Target, bacterial acylphosphatase: MKRAEIIVNGLVQGVGFRYYVLRHAQKLGLKGYVKNLFSGEVLTVVEGEEYKIEELFNLIKIGPPMSDVKNAFIKWFEPKNEFTKFEIRY

Starting minibinder: NEEEEFIKILKKWIKKMKKDKGMDVIYEAKNEEEAERMHKVGKKYLKEKGLFKDYWVFARQSKSGKWEILLVSDN

Folding the sequences together gives this model.
Amino acid sequence: MKRAEIIVNGLVQGVGFRYYVLRHAQKLGLKGYVKNLFSGEVLTVVEGEEYKIEELFNLIKIGPPMSDVKNAFIKWFEPKNEFTKFEIRY
Amino acid sequence: NEEEEFIKILKKWIKKMKKDKGMDVIYEAKNEEEAERMHKVGKKYLKEKGLFKDYWVFARQSKSGKWEILLVSDN
């Protein structure tokens, strides 16, 4: 069990990014949320197995077809076990 | 002014991170308007100095409702 926060910038809002992350996180069995930030980034907060989070991060760096991820960063944290599902937050 | 003080804080954090990878809160804004303003100031500074590939800033509201500016270093 690990926890991570993943932040991306670039052309990442208005291109289906959050649904892309939701779909992949659910397939990987990860819990947490993805959210558009008012400053233009997409933030993903996620808990689960480390290698599955790493796989999600790699998918996030690619992004959906209409996106253009310029920068991506992952920071690791101690798990809080605070999520029961993966969801989009607003 | 407040923008000049923010730039001083940003410069100090860039030095502190020393080409290490990291993400940290560097500034707490009083409200959303100040967060938006300081985010723009920080982004402009990083682009003008040619640092945008290695450093970027973003703003978020914390779980407690505080407005935070974070600096990402990906050296």
């Amino acid at each position: 069990m690990k926890r991570a926060e993943i932040i991306v910038n670039g052309l990442v809002q208005g291109v289906g990014f959050r649904y892309y992350v939701l779909r992949h996180a659910q397939k990987l069995g990860l819990k947490g949320y993805v959210k558009n930030l008012f400053s233009g980034e997409v933030l993903t907060v996620v808990e689960g197995e480390e290698y599955k989070i790493e796989e999600l991060f790699n998918l996030i760096k690619i992004g959906p077809p209409m996106s253009d991820v310029k920068n991506a960063f992952i920071k690791w944290f101690e798990p809080k076990n605070e999520f029961t599902k993966f969801e989009i937050r607003y | 002014n407040e923008e000049e003080e923010f730039i001083k804080i940003l410069k100090k954090w860039i030095k502190k991170m020393k080409k290490d990878k990291g993400m940290d809160v560097i500034y707490e804004a009083k409200n959303e308007e100040e967060a938006e303003r300081m985010h723009k100031v920080g982004k402009k500074y990083l682009k003008e100095k040619g640092l945008f590939k290695d450093y970027w800033v973003f703003a978020r509201q914390s779980k407690s409702g505080k407005w935070e500016i974070l600096l990402v270093s990906d050296n």

All structures are computed, and every binding outcome comes from a prediction of the interface rather than a measurement.

## Round 1: F58K and A59G

Binder F58 rests against target I7, L37 and E41, while its strand 2 neighbour A59 touches target F38 and hydrogen-bonds to S39 through the backbone. Substituting both is predicted to be strongly deleterious, so the starting design remains the parent, the best design so far. No reliable complex emerges. A charge placed against hydrophobic I7 and L37 may be responsible, but this round cannot separate the substitutions.

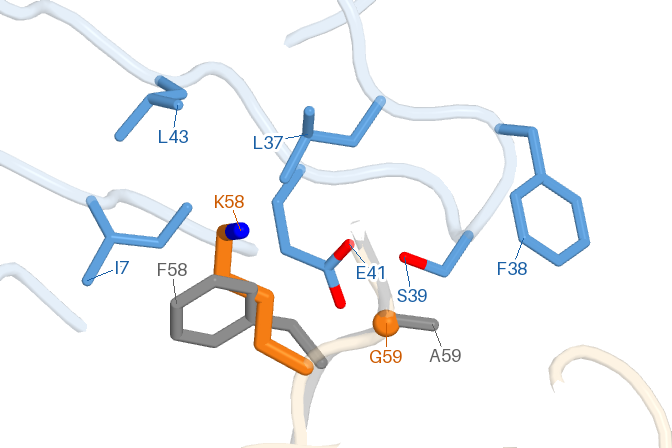
F58K and A59G laid onto the parent's pose, with old side chains gray, new ones orange, and target I7, L37, F38, S39, E41 and L43 blue. In every panel, a dashed line is a polar contact in that particular model; some don't hold up in repeat predictions, and the text doesn't count them.

## Round 2: K21M and A35M

Binder loop residue K21 lies against target F73, and A35 in helix 2 grazes target F38. Computed binding goes down sharply with the two methionines. The binder cannot be placed with confidence, so contacts offer no explanation.

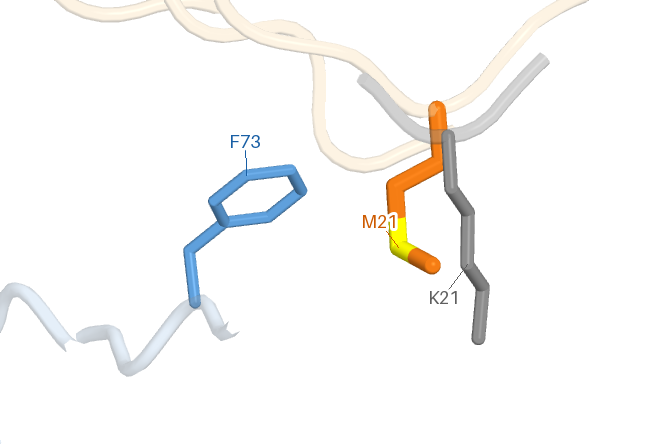
K21M beside target F73.

## Round 3: S73Y

S73, in binder strand 3, makes only marginal contact with target F73. Tyrosine is predicted to be neutral and is not kept. It too hardly reaches F73, and a new hydrogen bond from binder H39 to target E41 brings no evident benefit.

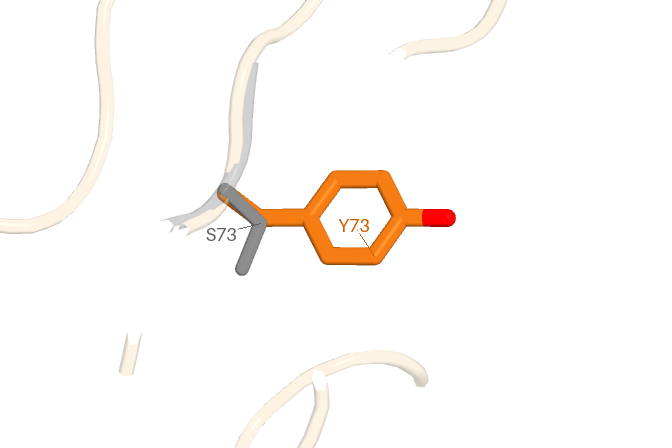
The binder substitution S73Y.

## Round 4: D24Y and D74Y

D24 in binder strand 1 forms a salt bridge with target K75, and loop residue D74 brushes target A72 and F73. The variant comes out behind in the prediction. Y74 packs against and hydrogen-bonds to target N71, but Y24 finds no stable partner. The lost charge pair may outweigh the gain.

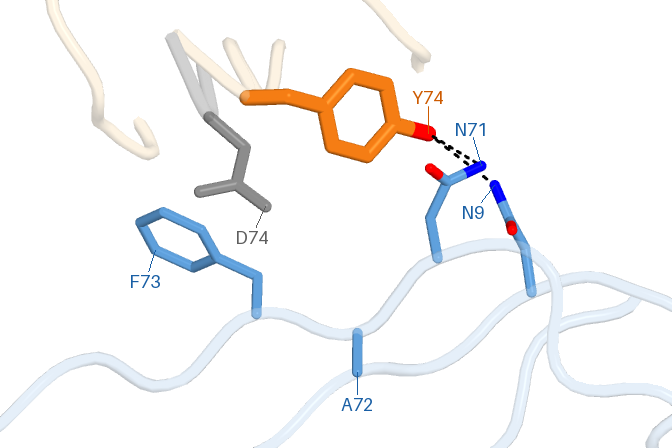
D74Y with target N9, N71, A72 and F73.

## Round 5: A59G

Binder A59, which contacts target F38 and S39, is now substituted alone. The modelled interface improves, and this variant becomes the parent. G59 keeps the backbone hydrogen bond to S39, while binder A35 settles against target F38 and binder H39 bonds to target E41. Removing the methyl group probably lets helix 2 fit more closely. The result also implicates F58K in round 1.

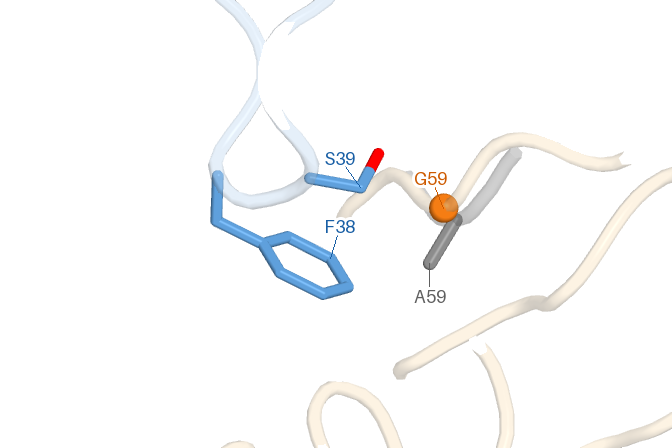
A59G beside target F38 and S39.

## Round 6: E36K and F58Y

E36 in binder helix 2 leans on target F38, and binder F58 covers target I7, L37 and E41. The double substitution scores below the parent. Both new residues keep the same partners, so contacts do not explain the decline. The tyrosine hydroxyl might be costly to bury, though its effect is not isolated.

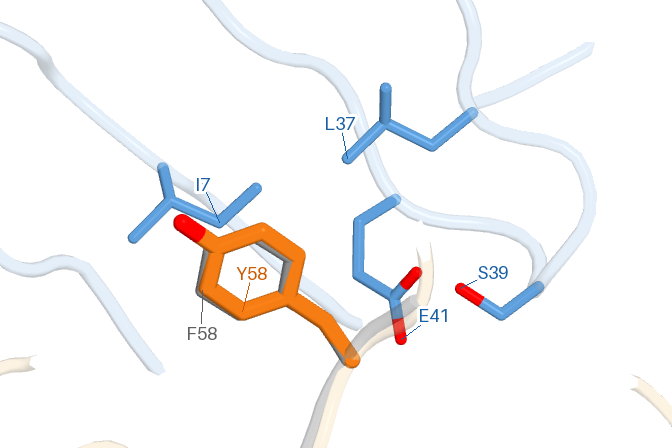
F58Y with target I7, L37, S39 and E41.

## Round 7: H39E

Binder H39, in helix 2, touches target S39 and hydrogen-bonds to E41. With glutamate, computed binding goes down steeply. No dependable pose is found, but repulsion between the new carboxylate and target E41 is a plausible cause.

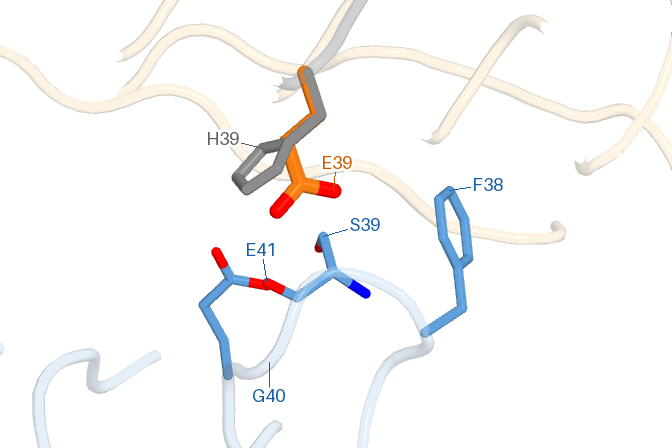
H39E laid onto the parent's pose, with target F38, S39, G40 and E41.

## Round 8: K21L

Leucine replaces the binder lysine that lies against target F73. The variant falls far behind in the prediction and has no convincing pose. Both variants with a hydrophobic residue here fare badly, suggesting that lysine's charge or reach matters beyond simple packing.

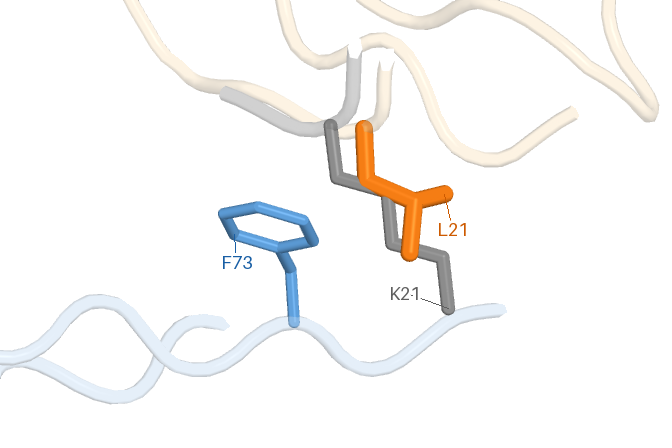
K21L beside target F73.

## Round 9: F58I

Isoleucine replaces the binder ring that spans target I7, L37 and E41. The modelled interface deteriorates severely. I58 reaches I7 and E41 but not L37. Binder M23 gains contact with I7, yet binder K21, H39 and R60 lose their links to target F73, E41 and E5, respectively. The smaller, branched side chain probably underfills the site and shifts the binder.

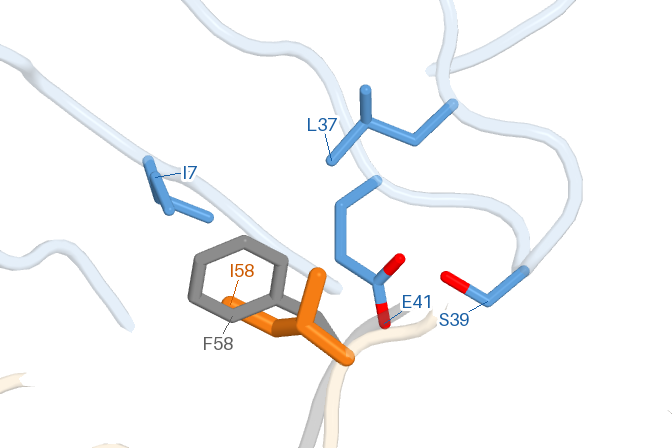
F58I with target I7, L37, S39 and E41.

## Round 10: W56Y

W56, in binder strand 2, lies across target I7, V8, N9 and N71. Tyrosine is predicted to be highly deleterious. The placement of the binder becomes uncertain, perhaps because a single ring cannot cover the surface that the broad indole does.

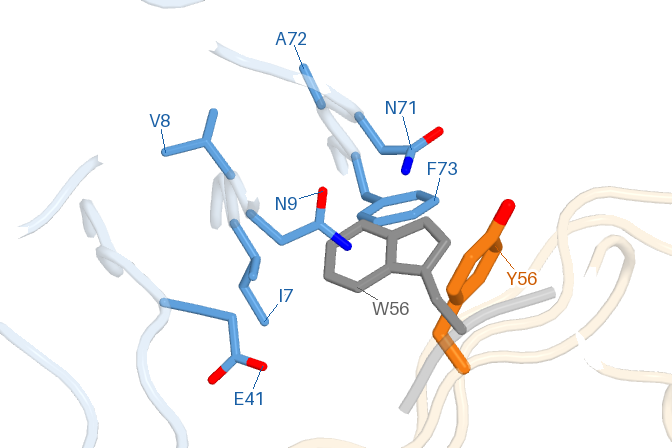
W56Y among target residues including I7, V8, N9 and N71.

## Round 11: E36W and V72L

Binder E36 contacts target F38, and V72 in strand 3 contacts target F73. Enlarging both gives a variant that scores far below the parent. Each keeps its partner, and binder K43 gains contacts with target S39 and E41, as does binder W56 with E41. However, binder K21 and M23 leave F73, and M23 loses its backbone hydrogen bond to target K75. Added bulk at either site may tilt the binder away from that strand.

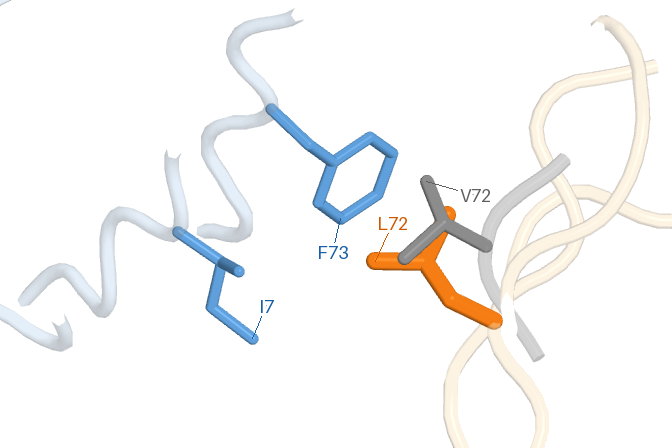
V72L with target I7 and F73.

## Round 12: K53Q and D74F

In the binder's loops, K53 grazes target N71, and D74 rests on target F73 in this parent. Computed binding goes down markedly. Q53 makes no lasting contact, while F74 touches both N71 and F73. Binder K21 parts from F73, and binder H39 loses its bond to target E41. The new ring may crowd the F73 region, although K53Q could also contribute.

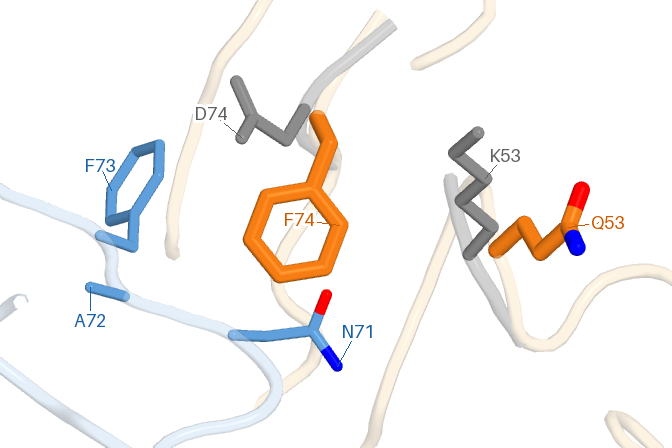
D74F and K53Q with target N71, A72 and F73.

## Round 13: E36K and K63D

Two binder charges are reversed: E36, which sits against target F38, and loop residue K63, which forms a salt bridge with target E82. The modelled interface improves greatly, and both substitutions join A59G in the parent.

K36 still touches F38. D63 packs against and hydrogen-bonds to target Y33, despite the like charge of E82 nearby. Binder M23 gains target I7, and the bond from binder H39 to target E41 disappears. The Y33 contact may be worth more than the old salt bridge, but neither substitution is tested alone.

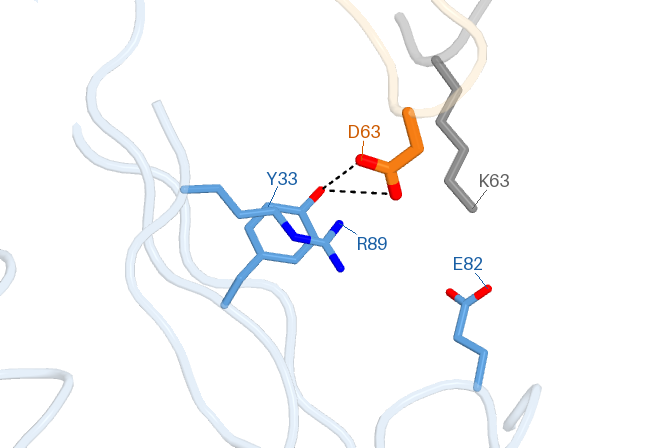
K63D with target Y33, E82 and R89.

## Round 14: Q61E and D74I

Q61 in binder strand 2 makes a backbone hydrogen bond to target K35, and binder D74 now only skims target A72 and F73. The pair comes out ahead in the prediction and is carried forward. E61 retains just a faint contact with K35, while I74 packs against target N71. Isoleucine may add packing without the bulk of the aromatics tried earlier, though its share of the gain is unknown.

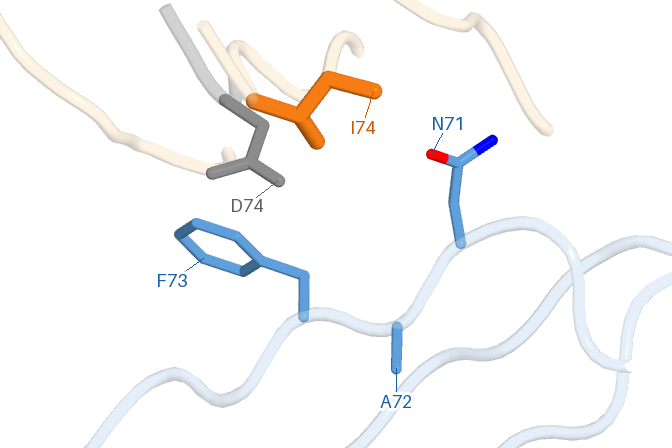
D74I with target N71, A72 and F73.

## Round 15: F58N and W67A

Two binder aromatics are replaced: F58, over target I7, L37 and E41, and W67 in strand 3, against target F38. The variant scores far below the parent. N58 misses L37, and A67 scarcely reaches F38. Binder E32 picks up F38, but binder K21 and D63 lose target F73 and Y33. Reduced hydrophobic packing at one or both sites is the likely cause.

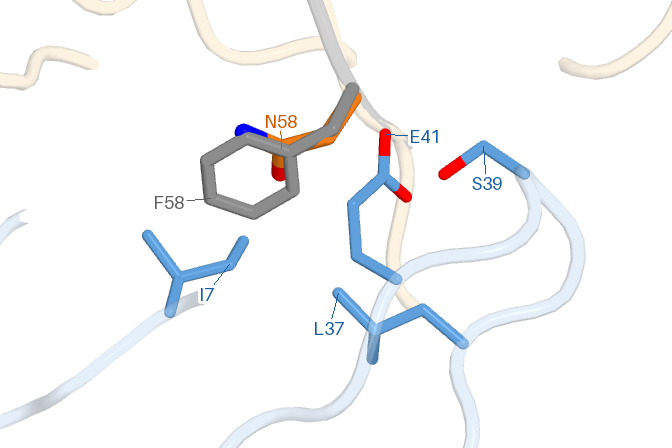
F58N with target I7, L37, S39 and E41.

## Round 16: D63L

Binder D63 both touches and hydrogen-bonds to target Y33. Leucine is predicted to be deleterious, and the parent stands. L63 preserves the packing but cannot form the hydrogen bond, which suggests that the polar interaction matters here.

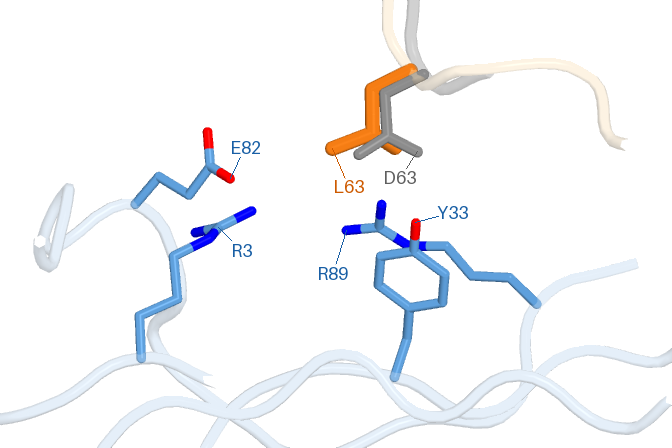
D63L with target R3, Y33, E82 and R89.

## Final design and target preferences

The best design carries E36K, A59G, Q61E, K63D and D74I. Its interface is confidently modelled, and its predicted binding is far above that of the start.

Final sequence: NEEEEFIKILKKWIKKMKKDKGMDVIYEAKNEEEAKRMHKVGKKYLKEKGLFKDYWVFGRESDSGKWEILLVSIN

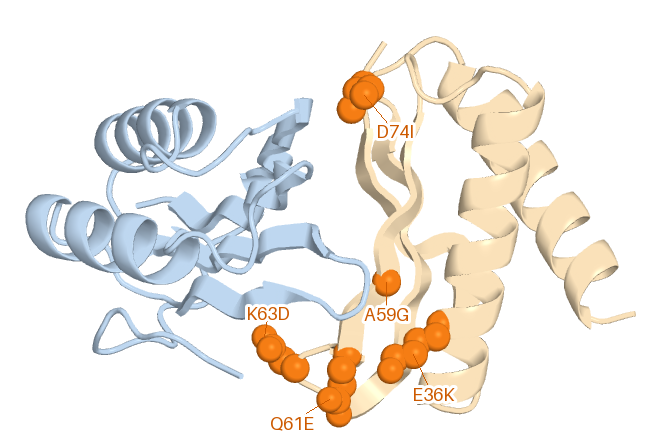
The final complex, with the target pale blue, the binder pale orange and side chains that differ from the start as orange spheres.

The predictions favor large aromatics on binder strand 2 facing the target's sheet: tryptophan at 56 over target I7, N9 and N71, and phenylalanine at 58 over I7, L37 and E41. Glycine is preferred to alanine at 59, beside the target loop whose F38 meets binder A35, K36 and W67. Target F73 is covered by binder K21, M23 and V72, and its contact with K21 is lost in several of the poorest variants.

Around this core, the favored design places histidine at 39 against target S39, a hydrogen-bonding aspartate at 63 against target Y33, and isoleucine at 74 against target N71. It keeps salt bridges from binder D24 to target K75 and from binder R60 to target E5.

The predictions argue against smaller side chains at binder positions 56 and 58, an acid at 39, and leucine at 21 or 63. Less firmly, because the evidence comes from paired substitutions, they disfavor polar groups at 58, loss of D24 or W67, extra bulk at 36 or 72, and aromatics at 74.